Client: The target is an archaeal Roadblock/LAMTOR2 domain-containing protein: MIEAALRTLTSTEEVQTVHFLEKDGFVIYAHGEEPVEEATTNMTRWQTLIETAEEKAMITLVMEHGYVILHPVGTRMLVVKCNRMANLGAIRTAIREVHWPA

The starting antibody Fv, numbered sequentially along each chain, is: VH: EVQLLESGGGLVQPGGSLRLSCAASGFTFSDYTMSWVRQAPGKGLEWVSSISGIRGLTYYADSVKGRFTISRDNSKNTLYLQMNSLRAEDTAVYYCARTGEGTVGNRVSSRVWGQGTTVTVSS VL: QAVLTQPASLSASPGASASLTCTLRSGLSFDMYVIYWYQQKPGSPPQYLLRYFSDENKQQGSGVPSRFSGSKDASANAGILLISGLQSEDEADYYCMIWHGNSEVFGGGTKLTVL

The two are predicted to dock like this:
Amino acid sequence: MIEAALRTLTSTEEVQTVHFLEKDGFVIYAHGEEPVEEATTNMTRWQTLIETAEEKAMITLVMEHGYVILHPVGTRMLVVKCNRMANLGAIRTAIREVHWPA
Amino acid sequence: EVQLLESGGGLVQPGGSLRLSCAASGFTFSDYTMSWVRQAPGKGLEWVSSISGIRGLTYYADSVKGRFTISRDNSKNTLYLQMNSLRAEDTAVYYCARTGEGTVGNRVSSRVWGQGTTVTVSS
Amino acid sequence: QAVLTQPASLSASPGASASLTCTLRSGLSFDMYVIYWYQQKPGSPPQYLLRYFSDENKQQGSGVPSRFSGSKDASANAGILLISGLQSEDEADYYCMIWHGNSEVFGGGTKLTVL
């Protein structure tokens, strides 16, 4: 269901993690491996960043080891981490084309 | 420990105004969306308004839009609800609530409720 | 049309189980909603019990006994709060909640009587 909607992203080799967060930051979907402490710290950072960003803007963070894309979906947020080999254009397009149920 | 203390409730005539306050402690106030939820006597819970932590984005139930204004002062760890043009149907206990914060796994992510402050609108 | 519907009351015996339903109105699907549950005893504020999205993504409130659990019934388009091994202290009002748009939407509440 949610897994099926995100399959294009989760099946992309360069995509390392996919997280989908509720308005209160609860992780409702997680794909990929991440230590519990790091995932907790990153979720707090992502919530803070989306709070400070303009609404509906997709944010791409350029990191030393790859990219983190933050995409608001209504009151929810999709977080995609990918490596440096990623085709950002293709990944950003795949994110925009996700079919979200009502 | 997380604490929320509401104040400012009382008896007011229809058309009157009241300002509620909620003093917060035990957490980083600016990190959280805060909400007001009310409960009329013998009735269920009704969301009233929310305000985001840093940007201060506000949202209102249709029943209170244009009459109520939510605000916060992050330097004082205090949430406010300015209630104008009060009606009998606004009579309720008003709860201050901190939204939960989600984590991966089972780490802390609970909504916290205050004890409530009672507003009575009576002619 | 109420967004969430809960039965007004439910009775069950001590030691039995109670299944409290929270039904989403037709035209919306619970598949994508996180369902939040709160308990309220007379004269007290509500208290957070748990949230449920799926068996893989759920969270129990701190100090909430494991006999409280959440689930979804897709055929009924409903969230379920199951309370097993009922105790007299479980007698309370129970509310479900969802984020719907920018709003918090509560069900009307169910009064659980343990007798």

Consultant: Every structure and binding outcome here is computed rather than measured.

Client: Does light R51Y improve binding to the target?

Consultant: No, it makes predicted binding far worse. Light Arg51, a framework residue, forms a salt bridge with target Asp24 and lies against target Phe26. With tyrosine, the complex has no reliable modelled arrangement. A neutral ring cannot replace the charge pairing, which probably explains the loss. The starting design remains our template.

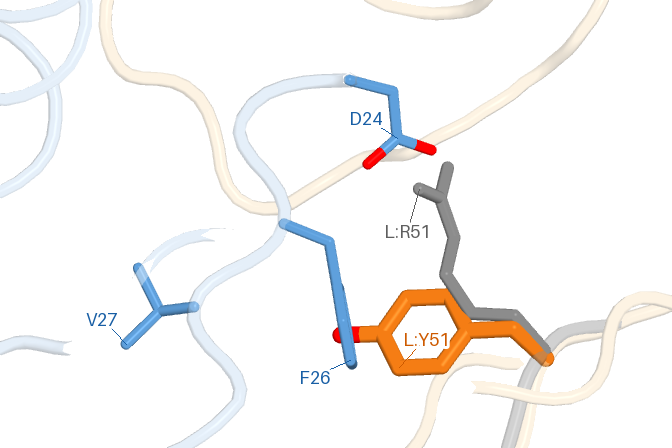
Light R51Y is overlaid on the earlier pose, with the old side chain gray, the new one orange, and target Asp24, Phe26 and Val27 blue. Dashes in these pictures mark polar contacts in a single prediction; a bond that most other predictions lack is treated as absent in the text.

Client: Does the light W99F variant outperform the template?

Consultant: No, they are predicted to perform alike. In CDR-L3, light Trp99 rests against the target's loop residues Glu22 and Lys23. Phenylalanine keeps both contacts and adds target Asp24, so a smaller aromatic ring seems sufficient. The template keeps tryptophan.

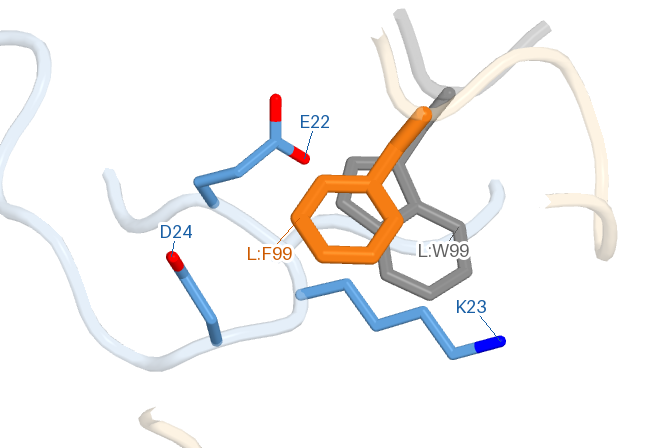
Light W99F is shown with target Glu22, Lys23 and Asp24.

Client: Is light M32I enhancing, neutral or detrimental for affinity?

Consultant: Detrimental, by prediction. Light Met32 in CDR-L1 nestles against target Ile2 and Pro101, while its backbone hydrogen-bonds to target Arg76. The isoleucine variant cannot be placed with confidence. Both side chains are hydrophobic, so shape may be the issue: isoleucine branches next to the backbone, whereas methionine is slender and flexible.

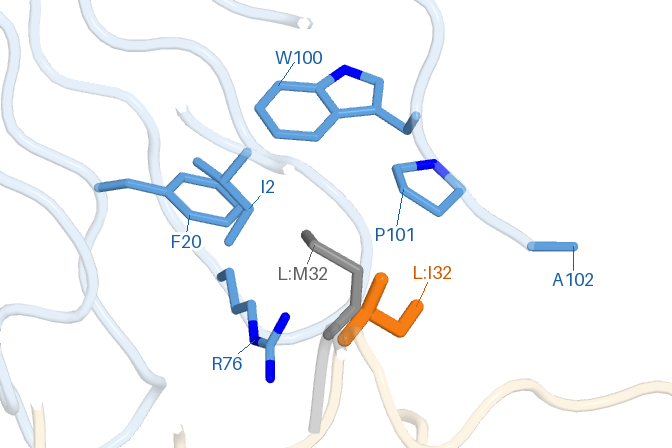
Light M32I appears among target residues including Ile2, Arg76 and Pro101.

Client: How does binding shift, if at all, with light Y36P?

Consultant: Predicted binding shifts sharply downward. Light Tyr36 in CDR-L1 leans on target Asp24 and hydrogen-bonds to it. Proline leaves the binding geometry uncertain. It has no hydroxyl to offer the carboxylate, and its ring may also distort the binder's backbone.

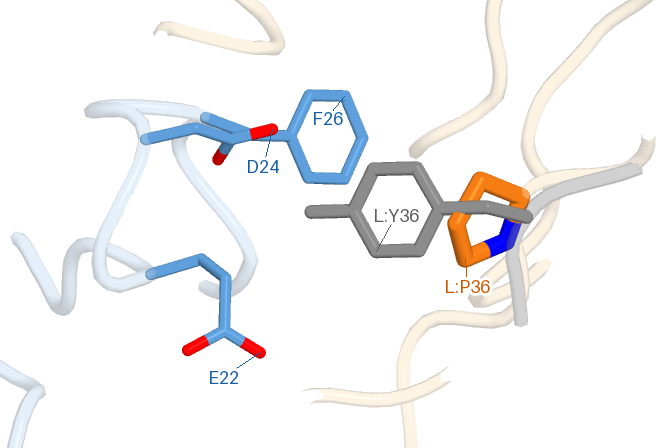
Light Y36P is overlaid on the earlier pose beside target Glu22, Asp24 and Phe26.

Client: Is the light F53Y version a better binder than the template?

Consultant: No, it is predicted to be a far poorer one. Light Phe53 in CDR-L2 sits against target Ile2, in a helix, and Ile28, in a strand. With tyrosine, no dependable pose emerges. The only addition is a hydroxyl, which suggests that this hydrophobic patch lacks either room or a partner for it.

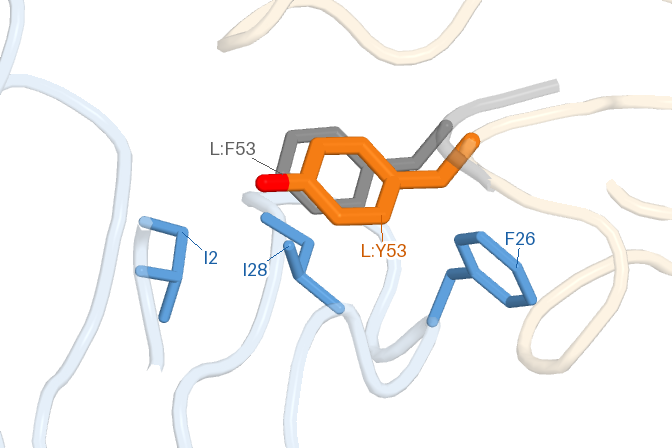
Light F53Y is shown with target Ile2, Phe26 and Ile28.

Client: Would heavy N106G compromise the binder's hold, tighten it or leave it alone?

Consultant: The predicted hold tightens. Heavy Asn106 in CDR-H3 has no consistent target contact, and glycine only grazes target Glu37. Elsewhere, light Asn57 loses its packing against target Phe26. These contacts don't explain the gain, though glycine may let the loop bend more comfortably. This variant becomes the template.

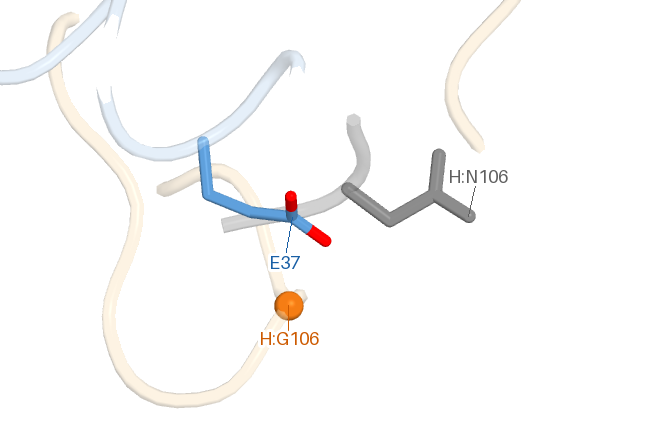
Heavy N106G is shown near target Glu37, with the old binder overlaid on the new pose.

Client: Does light F53M improve binding?

Consultant: No, it makes modelled binding worse. In this template light Phe53 contacts target Ile28, as does methionine. Light Asn57 moves its packing from target Ile28 to Phe26. Heavy Arg55 gains a hydrogen bond to the backbone of target Glu51, while the backbone of heavy Gly53 loses one to that residue. These trades give no clear cause, but a flat, rigid ring may fit the patch better than a flexible chain.

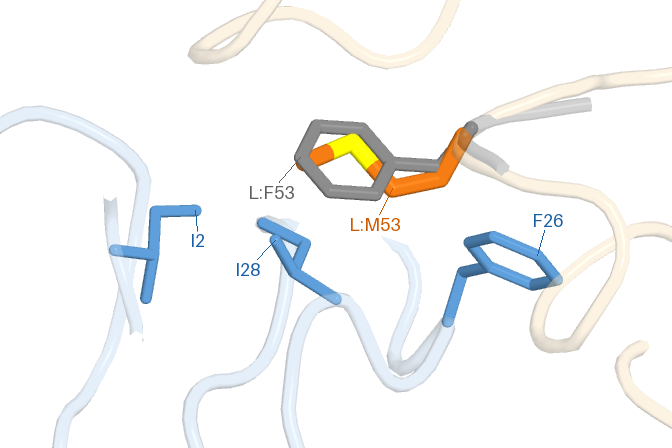
Light F53M appears beside target Ile2, Phe26 and Ile28.

Client: Does the heavy G100I variant outperform the template?

Consultant: Yes, it is predicted to outperform it. Heavy position 100 in CDR-H3 only brushes target Asp24, whether as glycine or isoleucine, and the backbone hydrogen bond from heavy Gly53 to target Glu51 disappears. The contacts leave the improvement unexplained. Isoleucine might steady the loop or fill space within the antibody. The mutation joins heavy N106G in the template.

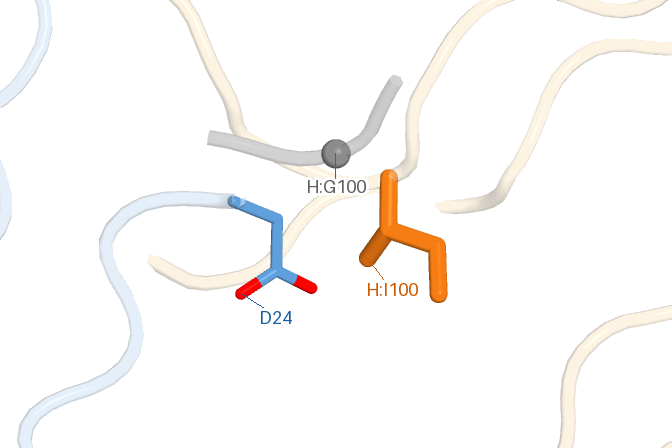
Heavy G100I is shown with target Asp24.

Client: How would you classify heavy R107E: enhancing, neutral or detrimental?

Consultant: Strongly detrimental to predicted affinity. Heavy Arg107 in CDR-H3 has no lasting contact with the target, yet glutamate leaves the complex without a trustworthy pose. No lost contact accounts for this. Reversing the charge may disturb the loop or repel a target surface that carries several acidic residues.

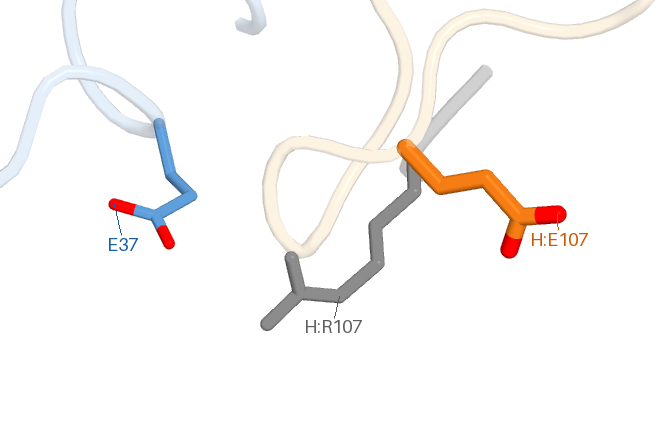
Heavy R107E is shown with target Glu37.

Client: Which way, if either, does binding shift with light F53R?

Consultant: Far downward, in the prediction. Light Phe53 covers target Ile2 and Ile28 in the current template, and the arginine variant finds no convincing placement. Burying a charge against those isoleucines is probably costly. With tyrosine and methionine also falling short, the site appears to prefer a wholly nonpolar ring.

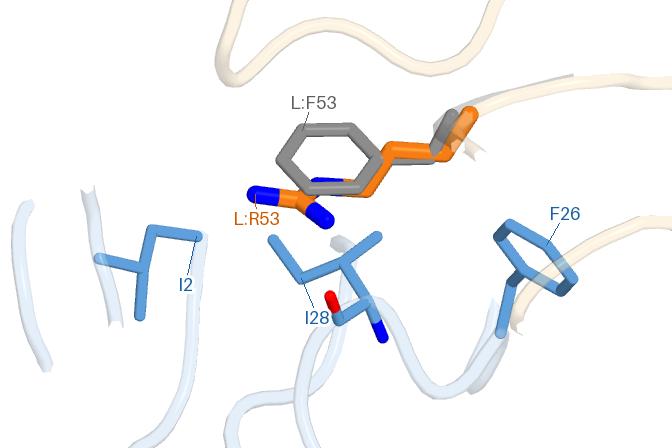
Light F53R is overlaid on the earlier pose beside target Ile2, Phe26 and Ile28.

Client: Is the light G101Y version a better binder than the template?

Consultant: No, it is expected to be much poorer. Light Gly101 in CDR-L3 scarcely reaches target Thr75, and tyrosine does no more. Meanwhile light Val34 parts from target Glu22, light Phe53 parts from target Ile2, and light Asn102 loses its hydrogen bond to target Lys23. The bulky ring may reshape the loop and unsettle the wider light-chain interface.

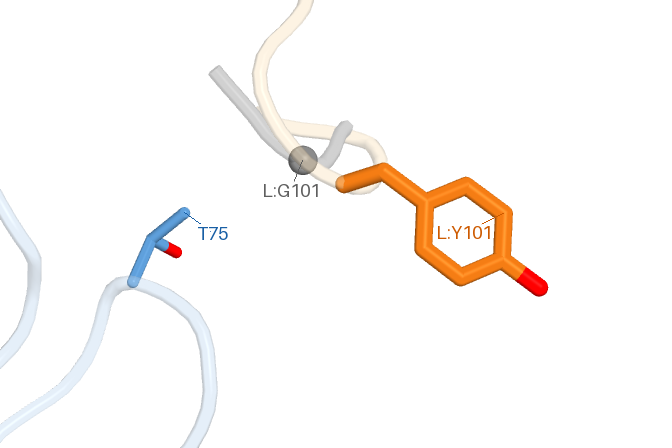
Light G101Y appears beside target Thr75.

Client: Would heavy I54N compromise the hold, tighten it or leave it alone?

Consultant: It is predicted to compromise it severely. Heavy Ile54 in CDR-H2 presses against Thr48 on a target helix, whereas asparagine only skims target Thr44 and Thr48. Heavy Arg55 also loses its packing against target Glu51, although light Val34 gains contact with target Ile28. Isoleucine's nonpolar bulk probably seats this loop on the helix and helps position its neighbour.

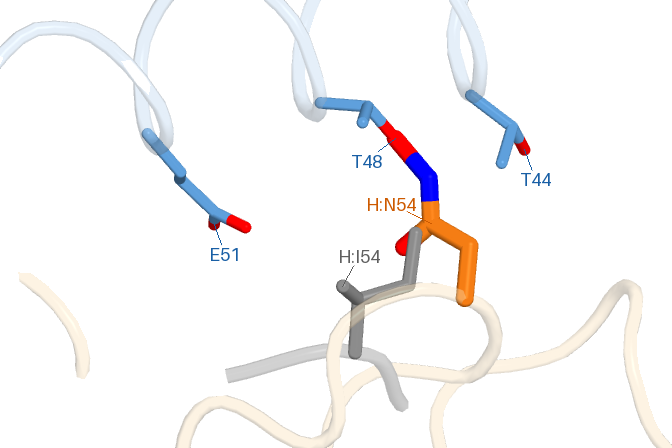
Heavy I54N is shown with target Thr44, Thr48 and Glu51.

Client: Does light M32V improve binding?

Consultant: No, computed binding is far worse. Valine keeps methionine's backbone hydrogen bond to target Arg76 and its contact with target Pro101, but gives up target Ile2 while picking up Ala102. Like isoleucine, it branches early and has less reach. Together the two variants suggest that light position 32 needs a long, unbranched side chain to span target Ile2 and Pro101.

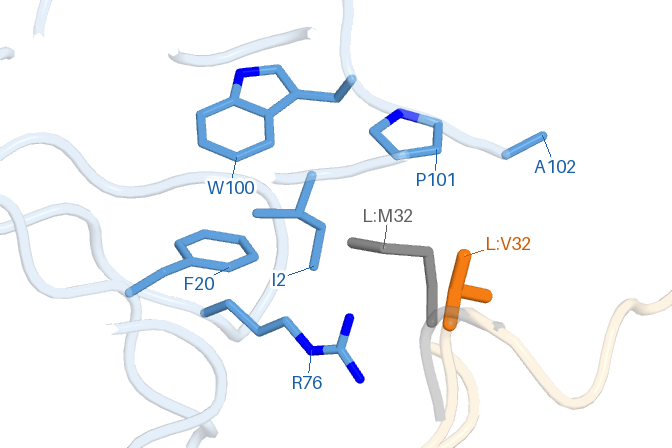
Light M32V appears among target residues including Ile2, Arg76, Pro101 and Ala102.

Client: Does the variant combining heavy E101L and light N57S outperform the template?

Consultant: Yes, its predicted binding is better. Heavy Glu101 in CDR-H3 lightly touches target Asp24 and Thr44, while leucine makes equally faint contact with target Asp24 and Gln47. In CDR-L2, light Ser57 does what asparagine does, resting against target Ile28 and hydrogen-bonding to its backbone. Removing a negative charge near target Asp24 could help, as could a smaller residue beside the strand, but neither mutation can be credited alone. Both enter the template.

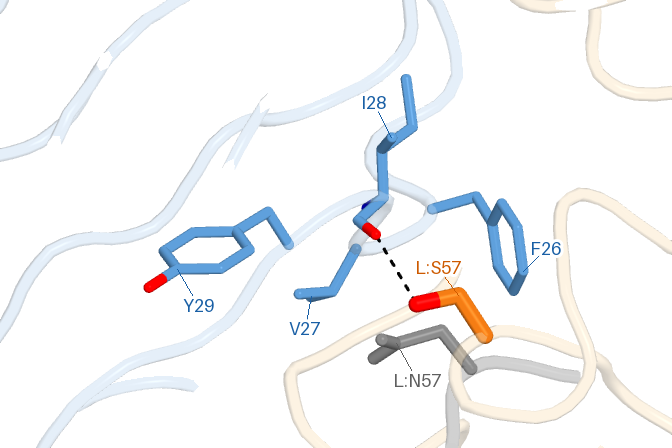
Light N57S is shown with target Phe26, Val27, Ile28 and Tyr29.

Client: Is light S57D enhancing, neutral or detrimental?

Consultant: Highly detrimental to modelled affinity. Light Ser57 touches target Ile28 and hydrogen-bonds to its backbone, while the aspartate variant has no well-defined binding mode. Serine and asparagine can both donate a hydrogen bond to a backbone carbonyl. Charged aspartate cannot, and it is costly to strip of water, which plausibly explains the difference.

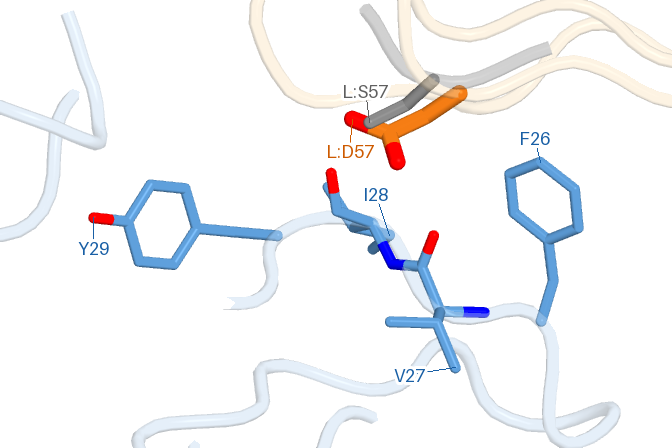
Light S57D appears beside target Phe26, Val27, Ile28 and Tyr29.

Client: How does binding shift, if at all, with heavy L57N?

Consultant: Predicted binding stays about level. Leucine and asparagine at this CDR-H2 position both make only glancing contact with target Glu51, which may be why either serves. A backbone-to-backbone hydrogen bond appears between heavy Gly102 and target Asp24, without evident benefit. The template keeps leucine.

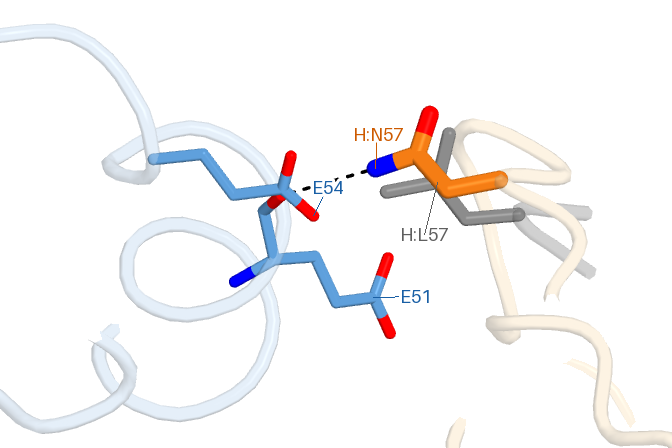
Heavy L57N is shown with target Glu51 and Glu54.

Client: Which design ranks best overall?

Consultant: The one carrying heavy G100I, E101L and N106G with light N57S. It is predicted to bind far better than the starting design, and its interface is modelled with confidence. Its sequence is: VH: EVQLLESGGGLVQPGGSLRLSCAASGFTFSDYTMSWVRQAPGKGLEWVSSISGIRGLTYYADSVKGRFTISRDNSKNTLYLQMNSLRAEDTAVYYCARTILGTVGGRVSSRVWGQGTTVTVSS VL: QAVLTQPASLSASPGASASLTCTLRSGLSFDMYVIYWYQQKPGSPPQYLLRYFSDESKQQGSGVPSRFSGSKDASANAGILLISGLQSEDEADYYCMIWHGNSEVFGGGTKLTVL

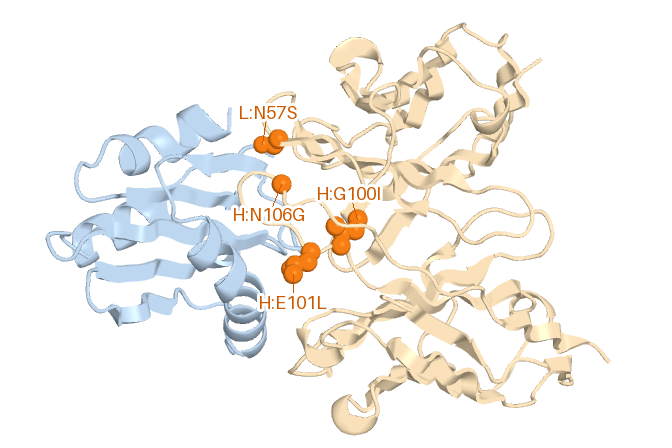
The whole final complex is shown with the target pale blue, the binder pale orange, and side chains that differ from the start as orange spheres.

Client: What does this target want from a binder?

Consultant: The predictions favor polar partners for the target's loop residue Asp24: a positive charge from light Arg51 and a hydroxyl from light Tyr36. Alongside, either tryptophan or phenylalanine at light position 99 covers target Glu22 and Lys23. The hydrophobic surface of target Ile2, Phe26, Ile28 and Pro101 is met by the long light Met32, the nonpolar ring of light Phe53, and light Val34. The backbone of target Ile28 appears to suit a neutral hydrogen-bonding residue at light position 57.

On the heavy chain, they favor hydrophobic Ile54 against target Thr48, with heavy Ser52 and Arg55 engaging target Glu51. In CDR-H3, heavy Thr103 and Val104 supply the packing, while heavy Ile100, Gly106 and Arg107 are preferred despite little direct contact.

They disfavor removing the partners of target Asp24, placing early-branching residues at light 32, replacing light Phe53 even with tyrosine, adding bulk at light Gly101, making heavy 54 polar, and introducing a negative charge at light 57 or heavy 107.